# Tuning a minibinder against a SUKH-4 immunity protein

The target is a SUKH-4 family immunity protein from Streptomyces, or possibly one domain of it. Its site spans helices, strands and loops, mixing acidic side chains with aromatic and other nonpolar ones.

Target sequence: MFRVNFSVTPSQLVQAYGLGGIVYFPRSAAASNSRSAAFLSLVGLPHSEAFTAREDVEDLYPAGFDAITLGSRFDHYGMPCPAESRSWWMLGYLFTSLMALDPTSGKVYAFPEGSDSYIPLHRDVESLVYALVEFRKLEIGHDNDVDPEDLSARFKETVGAFDPTPFADEDSPWNLSLEELEHGIW

Starting 88-residue minibinder: MKLSAPQKRLRRAIRAAVKRYARDSFLRGRPPSYSDARRHVREELRDPFAEQPPDDSPSADELMEDLFDLLAENGSSPAYPFRARRRR

Here is the predicted structure of the unmutated complex.
């Protein structure tokens, strides 16, 4: 039985980003992980400074909402694509890292800038969006002069309790962004 | 640095624009440069760079240059052709 109780509800995401700041995937996308497909169609992905959802879709499919596979995207740019990732869906960019969903497993991977390898980054798209919502709170805290080290620690604790994957690899886009915050680059 | 909330938001927007420039340079196989990065940021954000800053506040250009200095010092610099600093 499919459950509709997501960790981030549609109304929470709309409240945080506004309806115009959310990208939805068509439900007809062929995915064996029906929970991921439901999340993408019902809750969506935020479009913000931290995460640019499906940004280069217009270059590949000017009129469509179809999921773009990594194979199609990498072929478009003349870049080699790891064979196992060719069927993964492009989600967008977290900072400069290309983010992809394996629609079979529901896992989310990151292709860091300057690398042709990838790392697991989130256990699912719910975790990705949960982290994005918490990151927005961190950004607001920074705007209001909350101590950067406190912000970073709270973000890692809150997100990590939900999903430890985002912080497992030291080269994770999340760890690198938090390092920038702690070093005053922000 | 002691920035107001609006200035922190502007600095965050500048940082995001620099990162988008870096990604675009990578996708197009073009070597990035500080000169091109500056132009990209000014074109993308436009209004903050055309405005006069409030009394004694840093301009958008000053915030951008401070960011580049910090990136260079911390190995996060776009001048390292947007290479993965993460391996250091």
């Amino acid at each position: 039985m499919f459950r509709v109780n997501f960790s981030v509800t549609p109304s929470q995401l709309v409240q945080a980003y506004g309806l115009g700041g959310i990208v939805y995937f068509p439900r007809s996308a062929a995915a064996s992980n029906s929970r991921s497909a439901a999340f993408l169609s019902l809750v969506g992905l935020p479009h913000s400074e931290a995460f640019t959802a499906r940004e280069d879709v217009e270059d590949l499919y000017p009129a469509g909402f179809d999921a773009i596979t990594l194979g199609s995207r990498f072929d478009h740019y003349g870049m080699p694509c790891p064979a196992e990732s060719r069927s993964w869906w492009m989600l967008g960019y977290l900072f400069t890292s290309l983010m992809a969903l394996d629609p079979t497993s529901g896992k989310v991977y990151a292709f860091p800038e300057g690398s042709d390898s990838y790392i697991p980054l989130h256990r699912d798209v719910e975790s990705l969006v949960y982290a994005l919502v918490e990151f927005r709170k961190l950004e607001i805290g920074h705007d209001n002069d909350v101590d950067p080290e406190d912000l970073s620690a709270r973000f890692k604790e809150t997100v990590g309790a939900f999903d430890p994957t985002p912080f497992a690899d030291e080269d994770s886009p999340w760890n690198l962004s938090l390092e920038e915050l702690e070093h005053g680059i922000w | 640095m002691k920035l107001s909330a609006p200035q922190k938001r502007l600095r965050r927007a500048i940082r995001a624009a620099v990162k988008r420039y870096a990604r675009d340079s990578f996708l197009r196989g073009r070597p990035p440069s500080y000169s091109d990065a500056r132009r990209h940021v000014r074109e993308e954000l436009r209004d903050p760079f055309a405005e006069q800053p409030p009394d004694d506040s840093p301009s958008a250009d000053e915030l951008m240059e401070d960011l580049f200095d910090l990136l260079a010092e911390n190995g996060s610099s776009p001048a390292y052709p947007f290479r993965a600093r993460r391996r250091r």

Every structure and binding effect here is computed, not measured. Each trial makes substitutions in the parent, meaning the best binder so far.

## The binder's first helix

Q: What does R20Y+R23Y do? Binder Arg20 grazes target Glu49, while Arg23 forms a salt bridge with target Glu55 and rests against Tyr93.

A: It is predicted to diminish binding sharply, and no reliable pose emerges. Losing two positive charges beside an acidic surface may be responsible, though their effects cannot be separated.

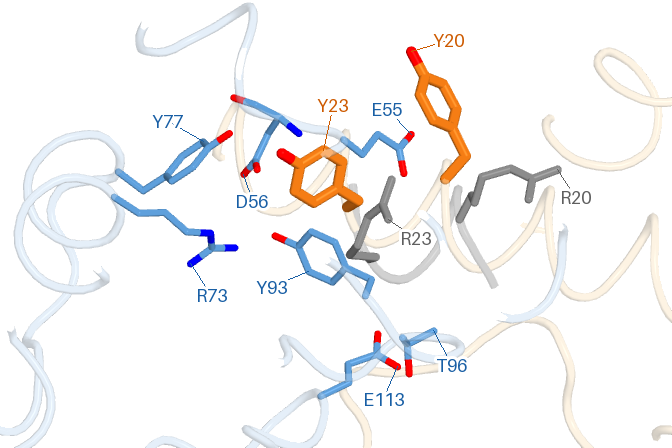
R20Y+R23Y overlaid on the parent's pose near target Glu55 and Tyr93, with old side chains gray, new ones orange and target residues blue. These views use one predicted model apiece and draw its polar contacts as dashes; the text follows the consensus of the predictions, so the two can differ.

Q: What about R15K+R23A? Binder Arg15 lies against target Trp186, and Arg23 meets target Glu55 and Tyr93.

A: This is a far poorer predicted binder. The pose shifts, Lys15 only brushes Trp186, and Ala23 keeps the Tyr93 contact but cannot form the salt bridge. Either substitution could contribute.

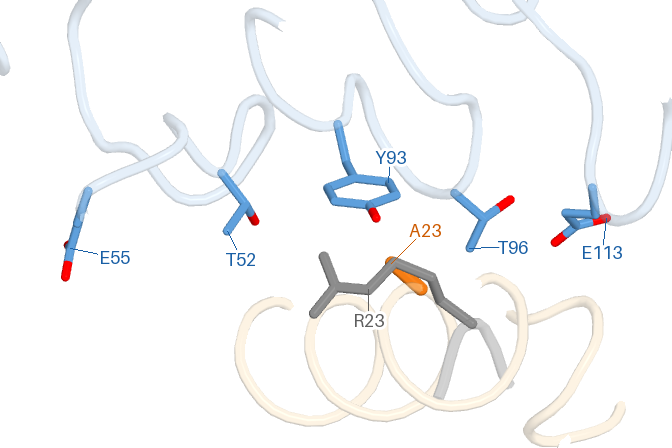
R23A beside target Glu55 and Tyr93.

Q: How does R9D+L67V fare? Binder Arg9 touches target Asp143, and Leu67, in helix 3, touches target Ile185.

A: It comes out far behind in the prediction, with no dependable pose. Asp9 might repel Asp143, and the shorter valine might fall short of Ile185.

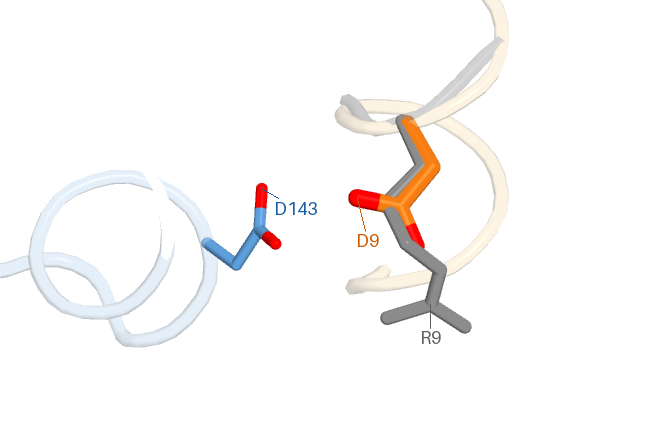
R9D overlaid on the parent's pose near target Asp143.

## A binder loop and the charged contacts

Q: Does S76A matter? Binder Ser76 sits in a loop without lasting target contact.

A: Predicted affinity is about the same. Ala76 makes no lasting contact either, so the hydroxyl seems dispensable. Elsewhere, contacts form with target Asp145 and Gly114, while binder Leu71 leaves target Ile185.

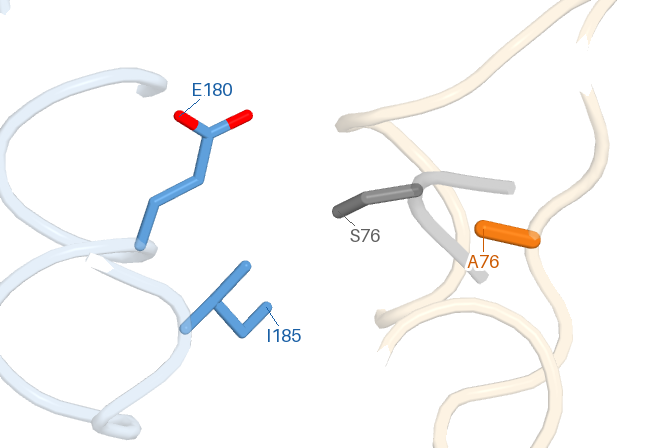
S76A with target Glu180 and Ile185.

Q: What happens when R15E reverses the charge of the binder residue lying against target Trp186?

A: The variant comes out level in the prediction, and the parent stays. Glu15 has no steady contact and the pose is different, so an alternative arrangement may compensate for the lost packing.

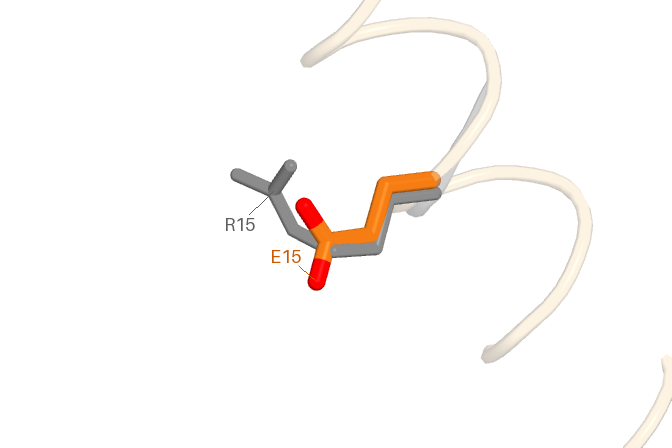
R15E with the parent overlaid on the new pose and no target residue near enough to draw.

Q: And K8I+F82H? Binder Lys8 hydrogen-bonds to the backbone of target His142, packs against His142 and Asp143, and pairs with Asp145. Binder Phe82 has no stable contact.

A: Predicted affinity is much lower, and the pose is uncertain. Isoleucine can supply neither lysine's charge nor its side-chain hydrogen bond, a plausible cause, although F82H is not tested alone.

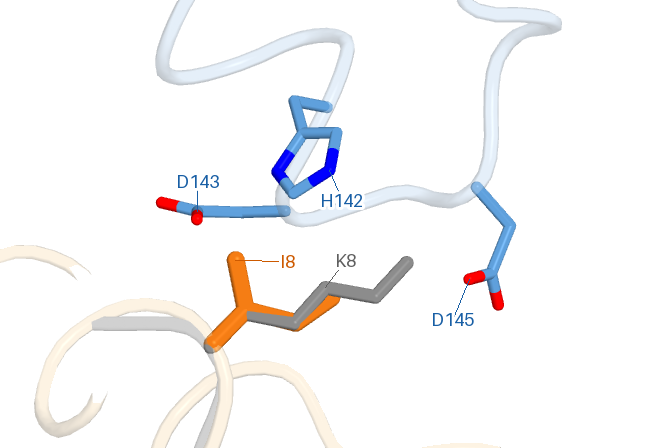
K8I overlaid on the parent's pose near target His142, Asp143 and Asp145.

Q: What does R12Y do? Binder Arg12 forms salt bridges with target Glu49, Glu139 and Asp143.

A: This substitution is predicted to diminish binding greatly, leaving no trustworthy pose. A neutral ring probably cannot satisfy the cluster of carboxylates that arginine's positive guanidinium group links.

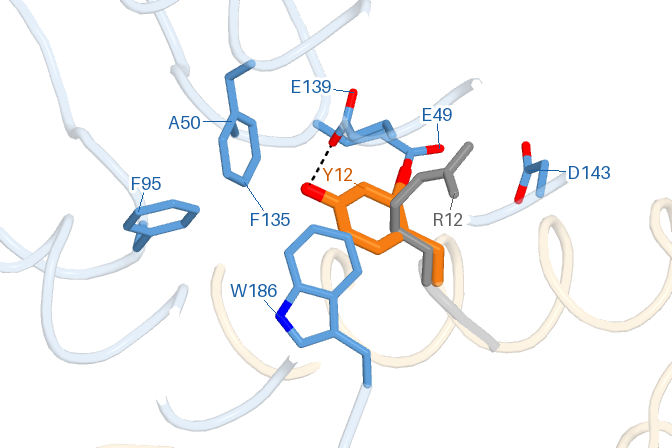
R12Y among target Glu49, Glu139 and Asp143.

## Around the target's C-terminus

Q: How does L70Y fare? Binder Leu70, in helix 3, skims target Gly184 and Ile185.

A: It is a poorer predicted binder. Tyr70 packs against Ile185, but binder Leu71 and Asn74 lose their contacts with it. The larger ring may displace its neighbors.

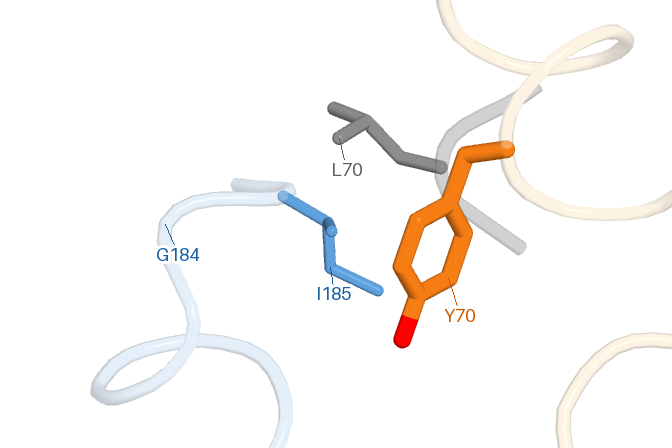
L70Y beside target Gly184 and Ile185.

Q: What about R11K? Binder Arg11 hydrogen-bonds to the backbone of target Ile185 and Trp186, and leans on Trp186.

A: Predicted affinity is lower. Lys11 keeps the Trp186 interactions but loses the bond to Ile185, from which binder Leu71 and Asn74 also separate. Arginine's forked tip may hold this end of the target in a way a single amino group cannot.

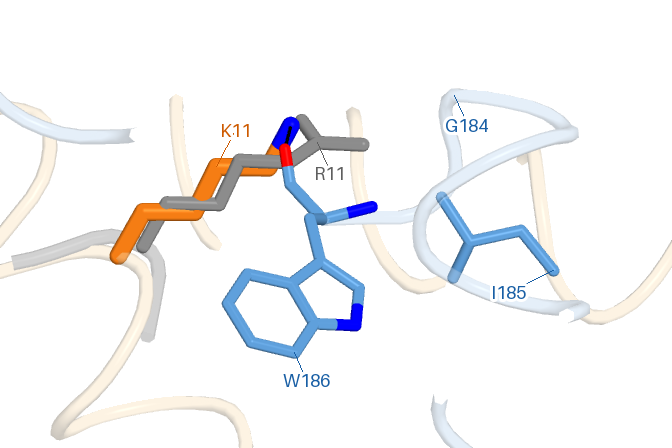
R11K with target Gly184, Ile185 and Trp186.

Q: What follows from A22N+N74G? Binder Ala22 has no steady target contact, and Asn74 rests on target Ile185.

A: The pair comes out far behind in the prediction, without a credible pose. Glycine removes the side chain that meets Ile185, and both new residues tend to weaken helices, so either could be the cause.

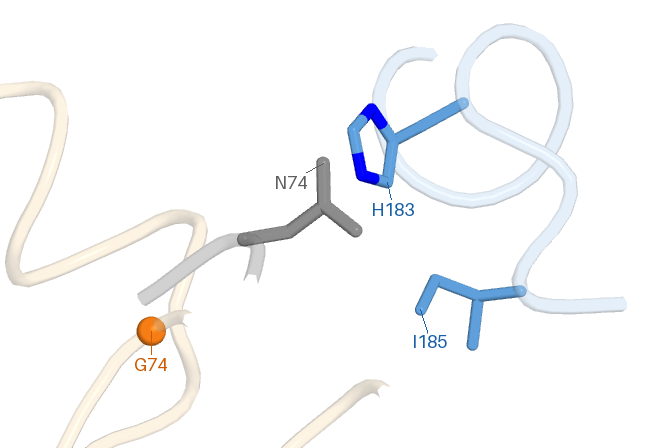
N74G near target His183 and Ile185.

Q: And R15G+F26L? Binder Arg15 contacts target Trp186, while Phe26 just reaches target Glu113.

A: Together they are predicted to diminish binding. Leu26 settles against Glu113, Gly15 makes no lasting contact, and binder Leu71 leaves target Ile185. Since R15E loses the Trp186 contact without a predicted cost, glycine's flexibility or the missing ring at 26 may matter more.

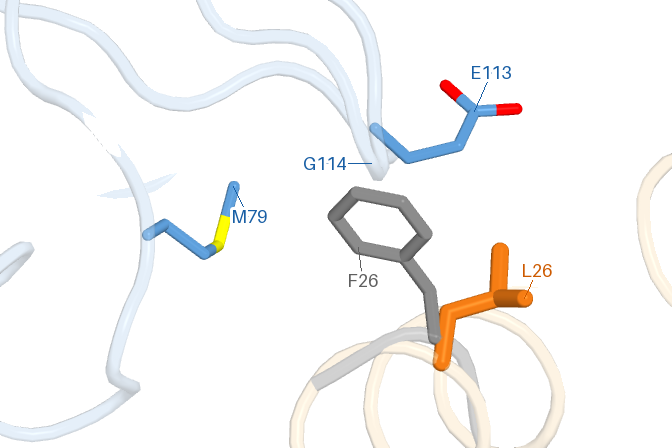
F26L beside target Met79, Glu113 and Gly114.

## Along helix 1, from target Glu49 to Glu113

Q: What does A13P do? Binder Ala13, within helix 1, lightly touches target Glu49.

A: Predicted affinity is far lower, and no convincing pose is found. Proline lacks the backbone NH that a helix needs and probably distorts this one right beside Arg12.

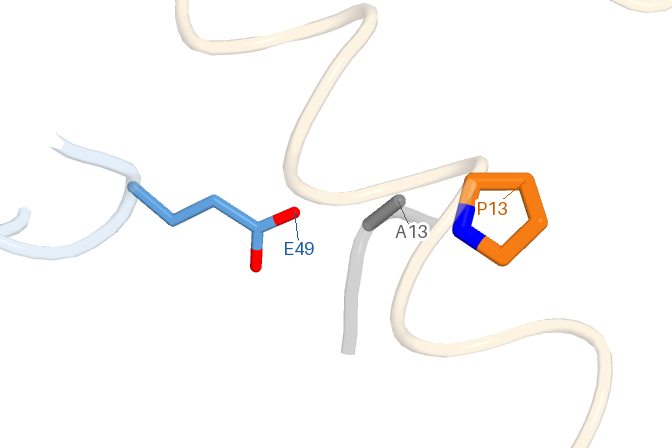
A13P near target Glu49.

Q: How does A22V fare, given that binder Ala22 makes no steady contact with the target?

A: It is predicted to boost binding and becomes the parent. Val22 packs against target Thr96. Its extra methyl groups probably close a small gap that alanine cannot span.

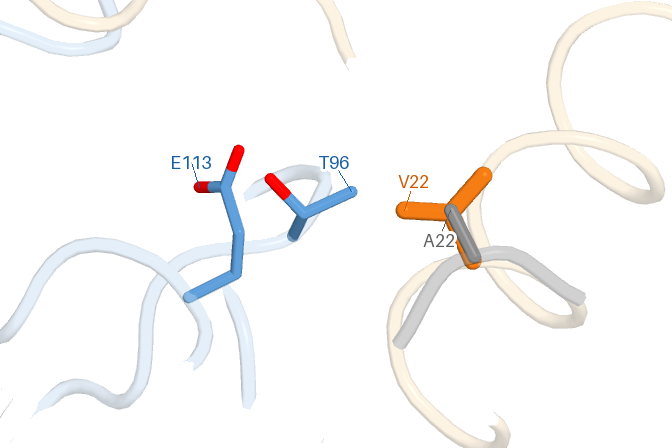
A22V with target Thr96 and Glu113.

Q: What about F26T? In this parent, binder Phe26 lies against target Glu113 and Gly114.

A: The variant is a much poorer predicted binder. Thr26 hardly reaches either residue, and contacts gained by binder Arg9 and Arg23 do not compensate. A broad ring likely covers this loop better than a small polar side chain.

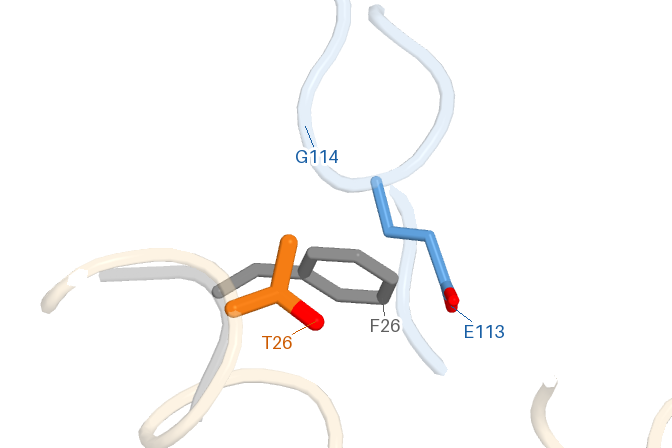
F26T beside target Glu113 and Gly114.

Q: What happens with R12K? Binder Arg12 now pairs with target Glu49 and Asp143 and packs against Glu139.

A: It comes out far behind in the prediction, with no reliable pose. Lysine keeps the charge, so together with R12Y this suggests that arginine's reach and spread of hydrogen-bond donors matter too.

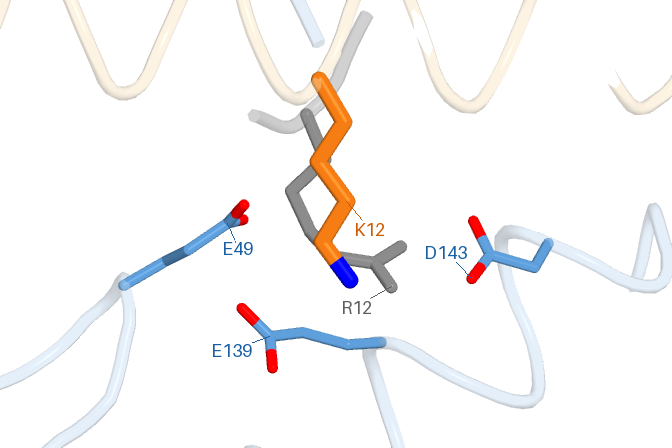
R12K among target Glu49, Glu139 and Asp143.

Q: And A13S+H40Y? Binder Ala13 grazes target Glu49, while His40, in helix 2, has no stable target contact.

A: This is a better predicted binder, and both substitutions join Val22 in the new parent. Ser13 hydrogen-bonds to Glu49, while Tyr40 makes no steady target contact. The new bond is an appealing explanation, but Tyr40 could also help through the binder's fold.

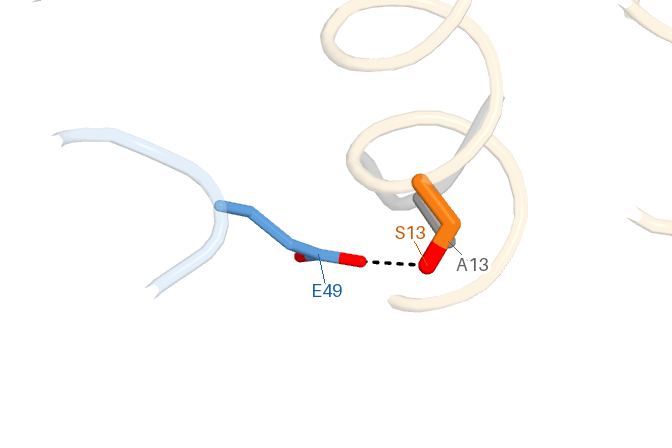
A13S near target Glu49.

Q: What does D24E+S76A do? Neither binder Asp24 nor Ser76 has a lasting target contact.

A: It is predicted to diminish binding severely, leaving the pose unresolved, and the parent stays. S76A alone made little difference in an earlier parent, which points tentatively to D24E or the combination. The contacts offer no explanation.

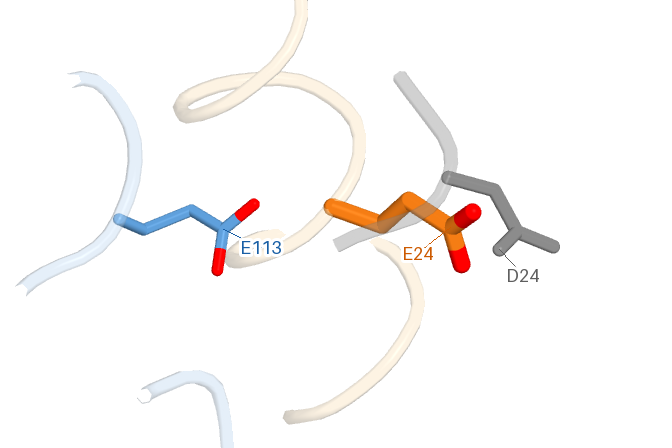
D24E overlaid on the parent's pose near target Glu113.

## The interface as a whole

The best design carries A13S+A22V+H40Y. It is a far better predicted binder than the start, with a confidently modelled interface.

Final sequence: MKLSAPQKRLRRSIRAAVKRYVRDSFLRGRPPSYSDARRYVREELRDPFAEQPPDDSPSADELMEDLFDLLAENGSSPAYPFRARRRR

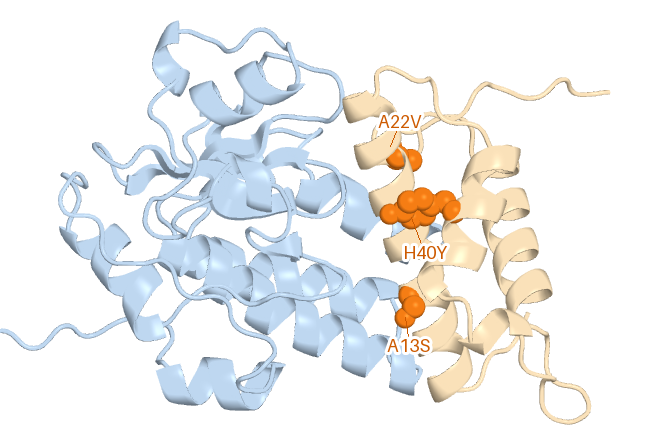
The final complex, with the target pale blue, the binder pale orange and the substituted side chains as orange spheres.

The predictions favor an unbroken helix 1 that presents positive side chains to the target's acidic residues. Binder position 12 calls for arginine, bridging target Glu49 and Asp143, and position 11 prefers arginine for the backbone of target Ile185 and Trp186. Binder Lys8, facing target His142 and Asp145, and Arg23, against target Tyr93 and Glu113, look worth keeping, though they are only changed in pairs. Binder Lys19 pairs with target Glu180 but is untested.

Close-fitting contacts complete the modelled interface: valine at binder position 22 against target Thr96, phenylalanine at 26 over target Glu113 and Gly114, and binder Leu71 and Asn74 on target Ile185. Serine at binder position 13 suits target Glu49, though its predicted benefit is seen only alongside Tyr40.

The predictions argue against proline within helix 1, a small polar residue at binder position 26, tyrosine at 70, and treating lysine as a stand-in for arginine at 11 or 12.